The target is the group I intron-associated PD-(D/E)XK endonuclease from Caldifermentibacillus hisashii.

Target sequence: MANEAITKGRHAELIAITALLANGWTVMEPTAPDVYDLGITRPGSTEFRRVQVKMARLRHKDGTDWVVVNGTRNNGEYYGTDEIDYFIGVHDGVAYMFKNRGLSEYWCKPSELDERWTRLDASITNLSEAI

Starting nanobody sequence: QVQLQESGGGLVQAGGSLRLSCAASGSTSKITSMGWYRQAPGKLRELVAAITDKGHEFYADSVKGRFTISRDNAKNTVYLQMNSLKAEDTAVYYCNAVRRSGLEFYNYWGQGTQVTVSS

Modelled complex:
């Protein structure tokens, strides 16, 4: 029904799931609605990490383009660092992972994405070795 | 437990068209999405297009308006119609499927099919 918002959210989740799996993560969904979208872990690890996936937006400010990931839920509250561990921002079809620092927004210049955030590239080699 | 078989690649002149196919077999009942990635020599693998089990379509900006993804759920087959091909579309195209089992997701990849666009 309100398909554009749902489609964009599912688009971002699909890209994030694919990228996480390609990078050797086990990816899980919560069985009931929760503060995080995905749970992730490495094979052989007991460490569970909670991930919120967001479609990044391009903002133009003071003559400069910025990639912006919103760090708040629908009610405007921040995601607590005790609630989720990482954000994945999806920009231009690419998933970038970074730690939750309890901020309302995360801003990064497009030219600095690979330096400041962790790019999750798809790779067949990682899947072969993980198995 | 999912096997993916791509077909339809080849050599084509710029401005031409190709249609790629990818048939999934094995444990296909919980495939949540299928799609296409591509990788040119010396470049990172990038998303081209994907389609979910509910029919939602996604396209990289570089192919919007030129490529169309579609899915035949009865055959567990995804298609990529590539029109107005450009030299920059030259790459190995990989079929991808994401399968859900219980609470977990699994990726499956085909072996890839070469698409070469000549000037």
């Amino acid at each position: 029904m309100a398909n554009e918002a749902i489609t964009k959210g599912r688009h971002a989740e699909l890209i994030a799931i694919t990228a996480l799996l390609a990078n050797g993560w086990t990816v899980m969904e919560p069985t009931a609605p929760d503060v995080y979208d995905l749970g992730i872990t490495r094979p052989g690890s007991t460490e569970f990490r909670r991930v919120q996936v967001k479609m990044a937006r391009l903002r133009h400010k003071d003559g400069t383009d910025w990639v912006v990931v919103n760090g708040t839920r629908n009610n405007g509250e921040y995601y607590g660092t005790d609630e989720i561990d990482y954000f994945i921002g999806v920009h231009d079809g690419v998933a970038y992972m970074f730690k939750n620092r309890g901020l309302s927004e995360y801003w990064c210049k497009p030219s600095e994405l690979d330096e400041r955030w962790t790019r999750l590239d798809a790779s067949i080699t990682n899947l072969s070795e993980a198995i | 437990q999912v096997q993916l078989q791509e077909s339809g690649g080849g050599l084509v002149q710029a401005g031409g068209s190709l249609r790629l196919s990818c048939a999934a077999s094995g444990s296909t009942s919980k495939i949540t999405s299928m799609g296409w990635y591509r990788q040119a020599p010396g470049k990172l693998r990038e998303l081209v297009a994907a389609i979910t089990d509910k029919g939602h379509e996604f396209y990289a900006d570089s192919v919007k308006g030129r490529f169309t993804i579609s899915r035949d759920n009865a055959k567990n087959t995804v298609y990529l119609q590539m029109n107005s091909l450009k030299a920059e579309d030259t790459a190995v195209y990989y079929c991808n499927a994401v399968r859900r089992s219980g609470l977990e997701f699994y990726n499956y990849w085909g072996q890839g099919t070469q698409v070469t666009v000549s000037s």

However plausible they look, the structures and binding effects described here are computed predictions, not measurements.

The first step is S33N, in the binder's CDR1 (numbering runs sequentially along each chain). Ser33 only grazes the target's Leu14. With S33N, the binder likely ranks far below the starting design, which remains the reference, the best design so far and the base for the next substitution. The variant cannot be placed reliably on the target, so there are no new contacts to inspect. One possibility is that there is little room beside Leu14 for anything larger than serine.

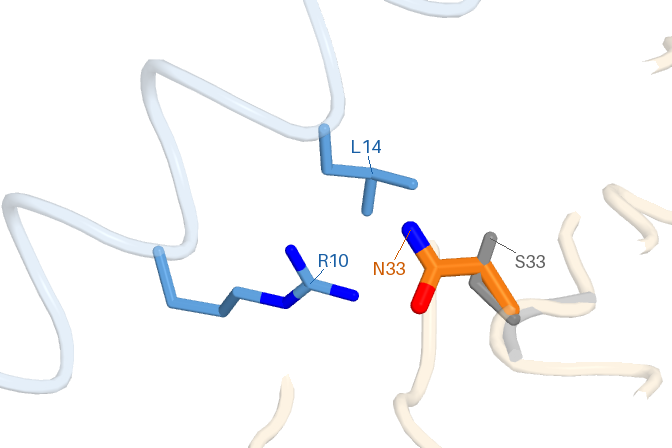
S33N overlaid on the starting pose, with the old side chain in gray, the new one in orange, and target residues Arg10 and Leu14 in blue. The close-ups each come from a single predicted structure, whose polar contacts are dashed; the text follows the consensus of the predictions, so the two can differ.

Next is R100K, in CDR3, where the binder's Arg100 forms a salt bridge with the target's Glu29. Predicted binding comes out stronger than for the reference, and the substitution is kept. Lys100 preserves the salt bridge and also rests against the glutamate. Both residues are positively charged, so the gain may come from fit, with lysine's compact tip settling beside Glu29 more easily than arginine's broad guanidinium group.

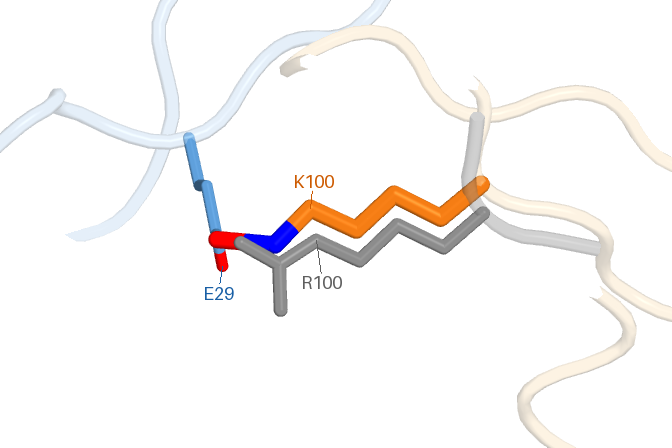
R100K beside the target's Glu29.

E104H/F105V changes two neighbors in CDR3. Glu104 lies against the target's Thr26 and Met28, while Phe105 contacts target residues Ile17, Val27, Met28 and Glu29 and shares a backbone hydrogen bond with Val27. This variant is expected to bind the target far more loosely, and both substitutions are dropped. No dependable binding arrangement emerges. Trading a large ring for a small branched side chain could leave a hydrophobic gap, although this step cannot separate that effect from the change at 104.

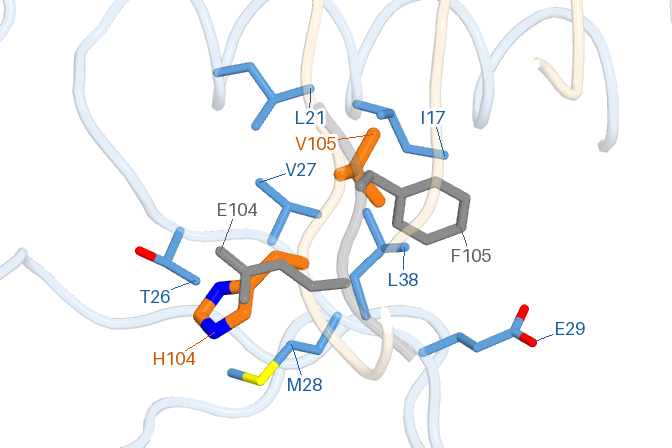
E104H/F105V overlaid on the reference pose, among target residues including Ile17, Thr26, Val27 and Met28.

In CDR2, H56S replaces a histidine that only brushes the target's Arg10. With H56S, the binder likely ranks above the reference, and it takes over that role. Ser56 makes faint contact with Thr7 and His11 on a target helix. Such light contacts do not explain the gain, though a smaller side chain might let the loop sit more comfortably against the helix.

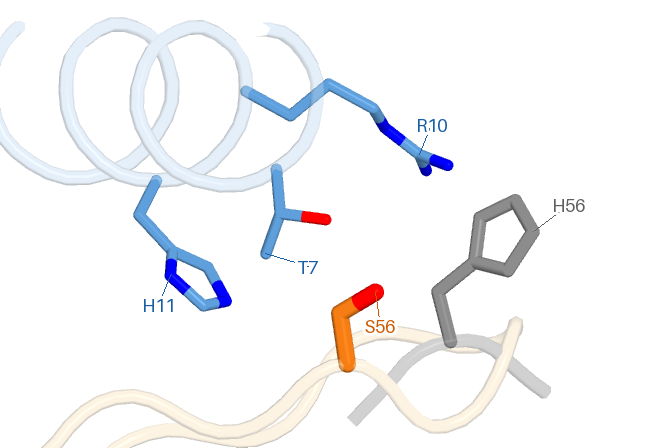
H56S with the target's Thr7, Arg10 and His11.

F105Y adds a hydroxyl to the binder ring that sits against the target's Ile17 and the stretch from Val27 to Glu29. Computed binding comes out far weaker than for the reference, so Phe105 stays. The tyrosine variant has no well-defined position on the target. A buried hydroxyl gives up its hydrogen bonds to water and needs both space and a new partner, and this largely nonpolar site may offer neither.

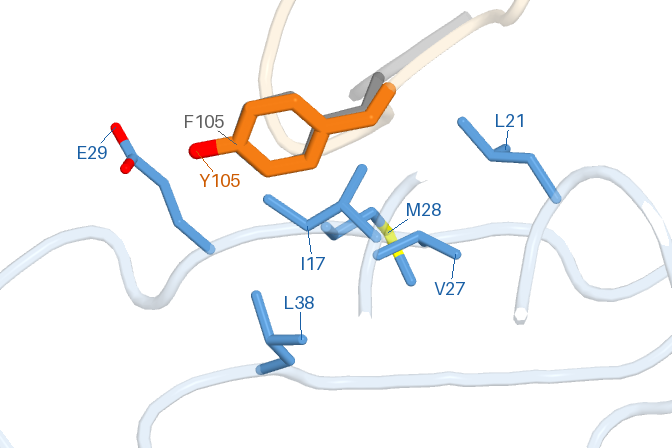
F105Y overlaid on the reference pose, near target residues including Ile17, Leu21, Val27 and Leu38.

Back in CDR1, T32V alters a threonine in glancing contact with the target's Leu14. The resulting binder is predicted to hold the target more tightly and becomes the reference, now carrying T32V/H56S/R100K. Val32 lightly touches the target's Arg10 and Leu14. Valine has nearly the shape of threonine, with a methyl in place of the hydroxyl, and that may suit a spot near a leucine. The contacts are too slight to settle the reason.

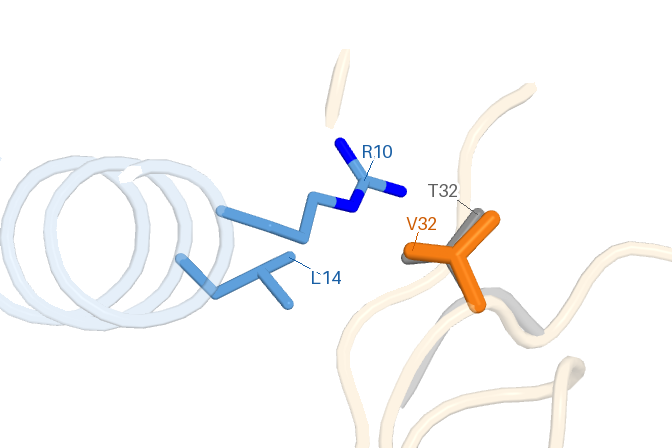
T32V near the target's Arg10 and Leu14.

L103V shortens a CDR3 leucine that leans on the target's Thr31 and forms a backbone-to-backbone hydrogen bond with its Glu29. With L103V, the binder likely ranks alongside the reference, and leucine is retained. Val103 keeps the hydrogen bond and contacts the target's Met28 instead of Thr31. The important interaction here is probably the one made by the main chain, which either residue can supply.

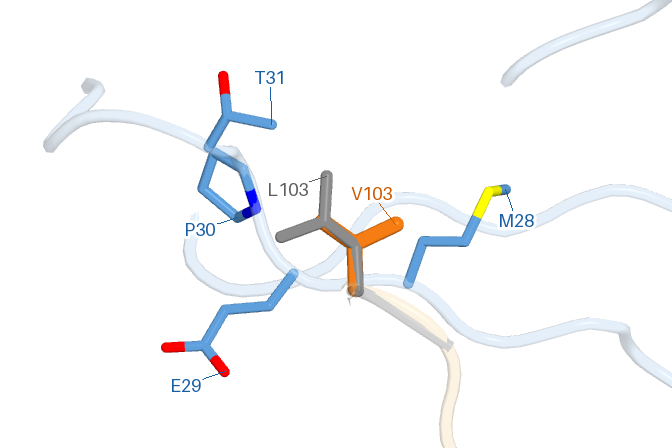
L103V along the target's Met28, Glu29, Pro30 and Thr31.

Further along CDR3 comes N107P. The binder's Asn107 sits against Thr18 and Leu21 on the target helix and forms a hydrogen bond to the Thr18 backbone. Modelled binding comes out weaker than for the reference, and the substitution is set aside. Pro107 still meets Leu21, but both interactions with Thr18 are gone. That reduced hold on the helix could account for the drop, and proline's rigid ring may also constrain the loop.

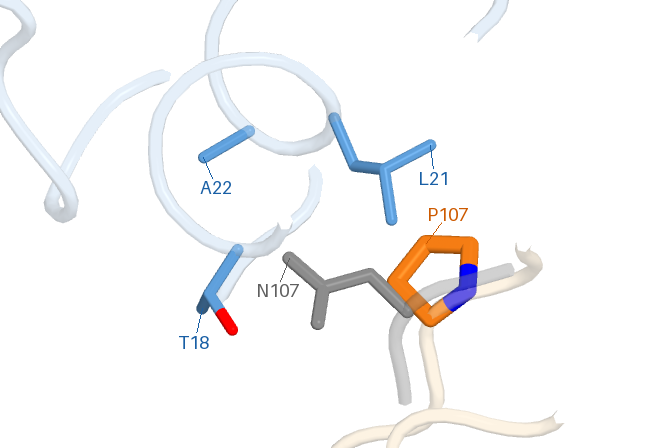
N107P facing the target's Thr18, Leu21 and Ala22.

F105W puts a larger aromatic group in place of the binder's Phe105, which touches target residues Ile17, Val27, Met28 and Glu29. The prediction is a far looser hold on the target, so the reference stands. Trp105 keeps Ile17 and Val27, including the backbone hydrogen bond, and reaches the target's Leu14, but it loses Met28 and Glu29. The binder shifts position, and its Glu104 also leaves Met28. The indole seems too large to fit without displacing its surroundings.

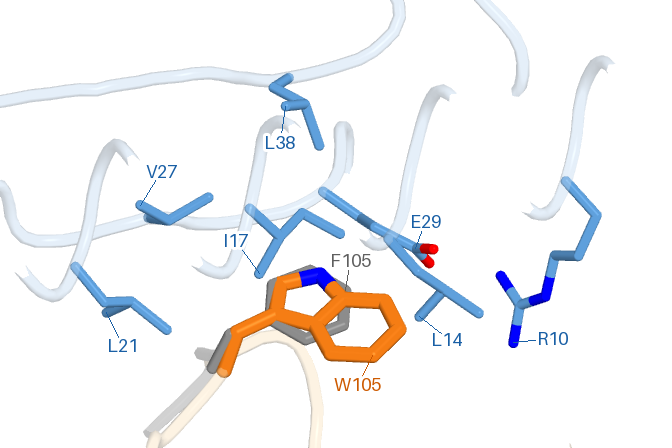
F105W among target residues including Leu14, Ile17, Val27 and Glu29.

F58T/L103F spans two loops. In CDR2, Phe58 covers the target's His11 and Ile15, and in CDR3, Leu103 meets the target's Thr31 and bonds to the backbone of its Glu29. With this pair, the binder likely ranks far below the reference, and neither change is kept. Its placement on the target is uncertain. Since position 103 has already tolerated valine, the loss of the ring at 58 is the likelier cause, but the two effects are not separated here.

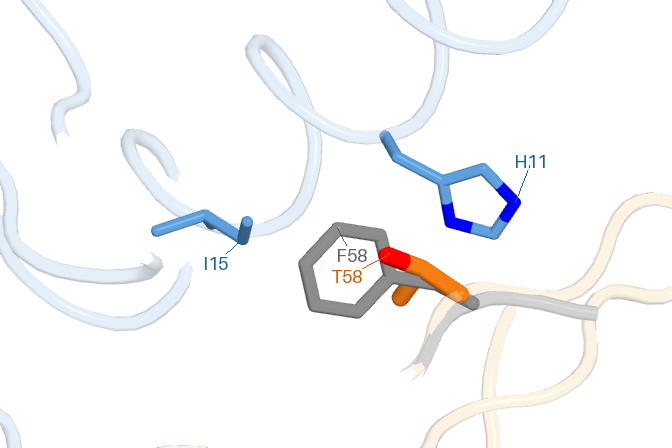
The F58T substitution overlaid on the reference pose, with the target's His11 and Ile15.

S33I returns to the binder's Ser33, which in the current reference sits firmly against the target's Leu14. Predicted binding comes out far weaker, and serine stays. Ile33 still contacts Leu14, but interactions elsewhere suffer. The binder's Ser56 loses a hydrogen bond that it has by now formed with the target's His11, and its Asn107 loses both its hydrogen bond and its packing with the target's Thr18. Polar asparagine and nonpolar isoleucine both fare badly at 33, which suggests that extra bulk props the binder away from the helix.

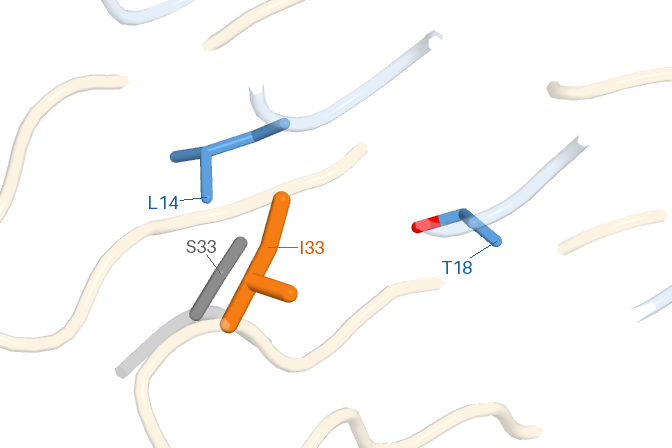
S33I with the target's Leu14 and Thr18.

F105I exchanges the binder's phenyl ring, lodged between the target's Ile17 and its Val27 to Glu29 segment, for a branched aliphatic group. This binder is expected to grip the target far more loosely and is discarded. The modelled complex is too uncertain to yield contacts. Hydrophobicity alone is apparently not enough. Taken with the tyrosine and tryptophan results, this points to a site matched to the size and flat shape of an unadorned phenyl ring.

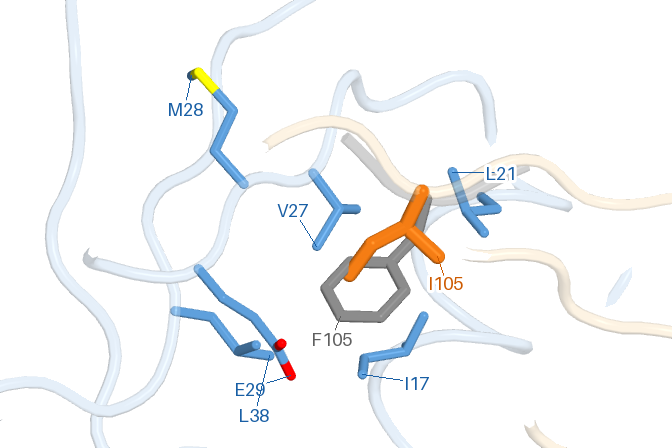
F105I with target residues including Ile17, Val27, Met28 and Glu29.

F58N places a small polar amide where the binder's Phe58 lies across the target's His11 and Ile15. With F58N, the binder likely ranks far below the reference, which is unchanged. No trustworthy pose results. This time position 58 changes alone, so the loss can be assigned to it. Asparagine probably cannot replace the broad nonpolar face that the ring presents to the helix.

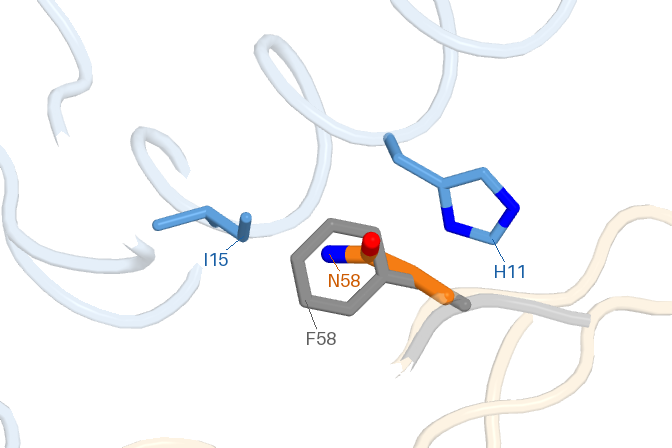
F58N overlaid on the reference pose, beside the target's His11 and Ile15.

F58Y/N107L alters two binder residues facing that helix: Phe58, on the target's His11 and Ile15, and Asn107, on its Thr18 and Leu21. Computed binding comes out stronger than for the reference, and both substitutions are carried forward. Tyr58 keeps the ring's contacts and reaches the target's Gly93, forming a hydrogen bond to its backbone. Leu107 gives up the hydrogen bond to Thr18 but lies against the target's Thr18, Leu21 and Ala22, while the binder's framework Trp109 loses contact with Thr18. The added polar anchor, the wider hydrophobic contact or both could be responsible.

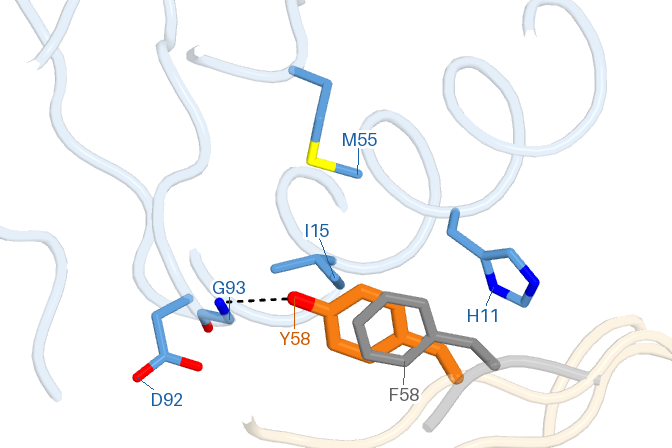
The F58Y substitution with the target's His11, Ile15, Met55, Asp92 and Gly93.

Y58V/Y106L replaces two binder tyrosines. Tyr58 engages the target's His11, Ile15 and Gly93, whereas Tyr106, in CDR3, only skims the target's Leu21. The variant is predicted to bind more loosely, so both tyrosines remain. Val58 reaches only His11, and Leu106 stays at the edge of Leu21. The binder's Thr52 gains contact with the target's Leu14, but its Ser56 loses the hydrogen bond to His11. The shorter reach at 58 is the more visible explanation, though a contribution from 106 cannot be excluded.

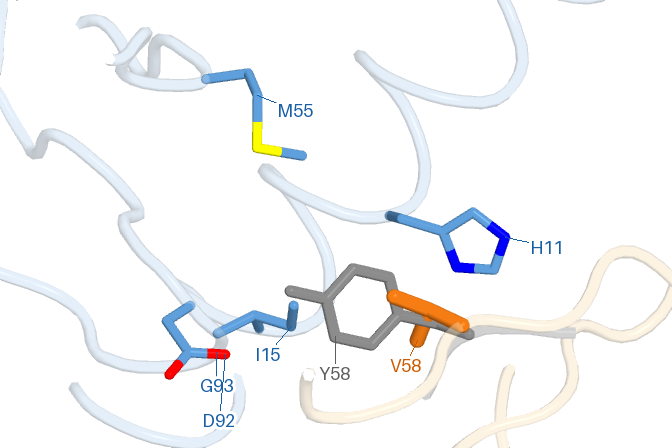
The Y58V substitution near target residues including His11, Ile15 and Gly93.

L103Y brings an aromatic ring to the binder position where leucine touches the target's Thr31 and pairs with the backbone of its Glu29. With L103Y, the binder likely ranks level with the reference, which keeps its leucine. Tyr103 preserves both interactions and adds packing against Glu29, to no evident benefit. Valine, leucine and tyrosine all perform similarly, supporting the idea that the backbone matters most here.

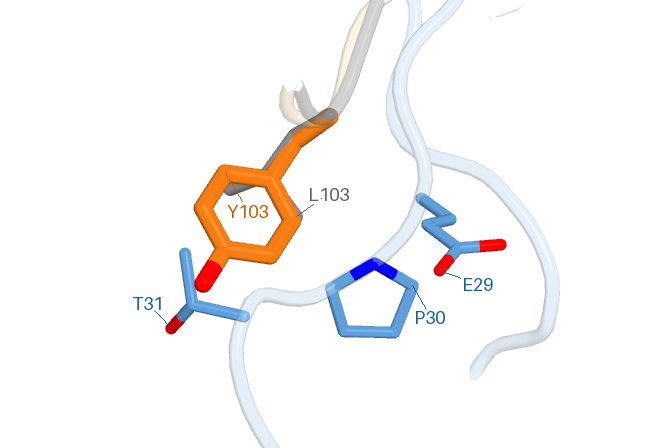
L103Y beside the target's Glu29, Pro30 and Thr31.

Next door, E104F swaps the binder's acidic Glu104, which rests on the target's Thr26 and Met28, for a hydrophobic ring. Predicted binding comes out about equal to that of the reference, and the substitution is not adopted. Phe104 touches the same residues, so the negative charge appears dispensable. This also makes F105V the stronger suspect in the earlier E104H/F105V step, although histidine at 104 has not been tried alone.

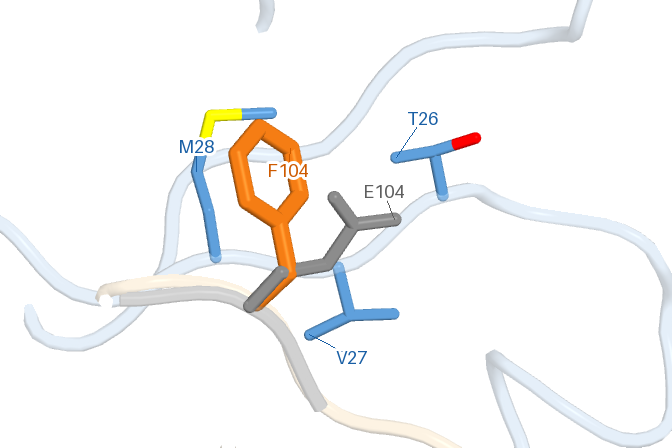
E104F along the target's Thr26, Val27 and Met28.

D53M changes a CDR2 aspartate that has no consistent contact with the target. This binder is expected to bind much like the reference, so Asp53 stays. Met53 finds no lasting partner either, and a hydrogen bond from the backbone of the binder's Glu57 to the target's His11 disappears without apparent cost. Position 53 probably lies too far toward the periphery for this swap to matter.

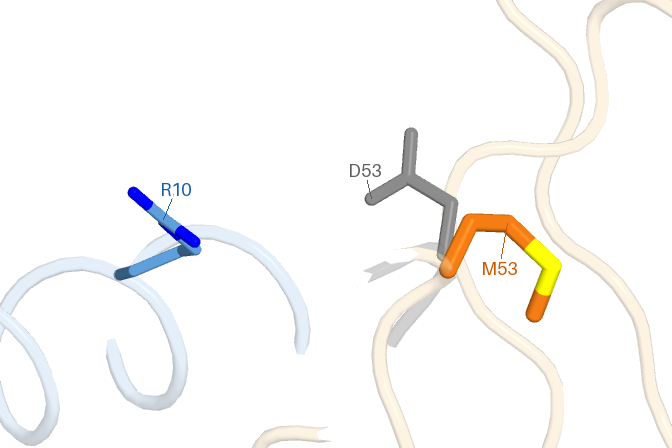
D53M with the target's Arg10.

The best design overall carries T32V/H56S/F58Y/R100K/N107L. It is predicted to be a far better binder than the starting nanobody, and its interface is modelled with confidence.

Final sequence: QVQLQESGGGLVQAGGSLRLSCAASGSTSKIVSMGWYRQAPGKLRELVAAITDKGSEYYADSVKGRFTISRDNAKNTVYLQMNSLKAEDTAVYYCNAVRKSGLEFYLYWGQGTQVTVSS

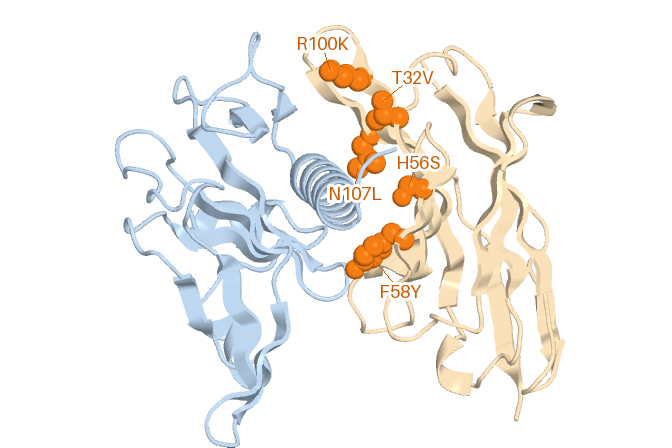
The whole final complex, with the target in pale blue, the binder in pale orange, and the side chains that differ from the start as orange spheres.

The predictions favor a binder that covers the target's helix from His11 to Ala22 while pairing its CDR3 backbone with the target's Val27 and Glu29. Two aromatic positions on the binder appear to carry this interface. Position 105 calls for phenylalanine, with tyrosine, tryptophan and isoleucine all far worse. Position 58 favors a ring over the target's His11 and Ile15, and tyrosine there can also bond to the target's Gly93. Its predicted benefit comes jointly with the binder's Leu107, which covers the target's Thr18, Leu21 and Ala22.

Around these anchors, the favored binder has small serines at 33 and 56, valine at 32, and lysine at 100 to meet the target's Glu29. Binder positions 53, 103 and 104 accept quite different side chains with little predicted effect. The changes to avoid are added bulk at 33, proline at 107, a small side chain in place of the ring at 58, and replacement of the phenylalanine at 105.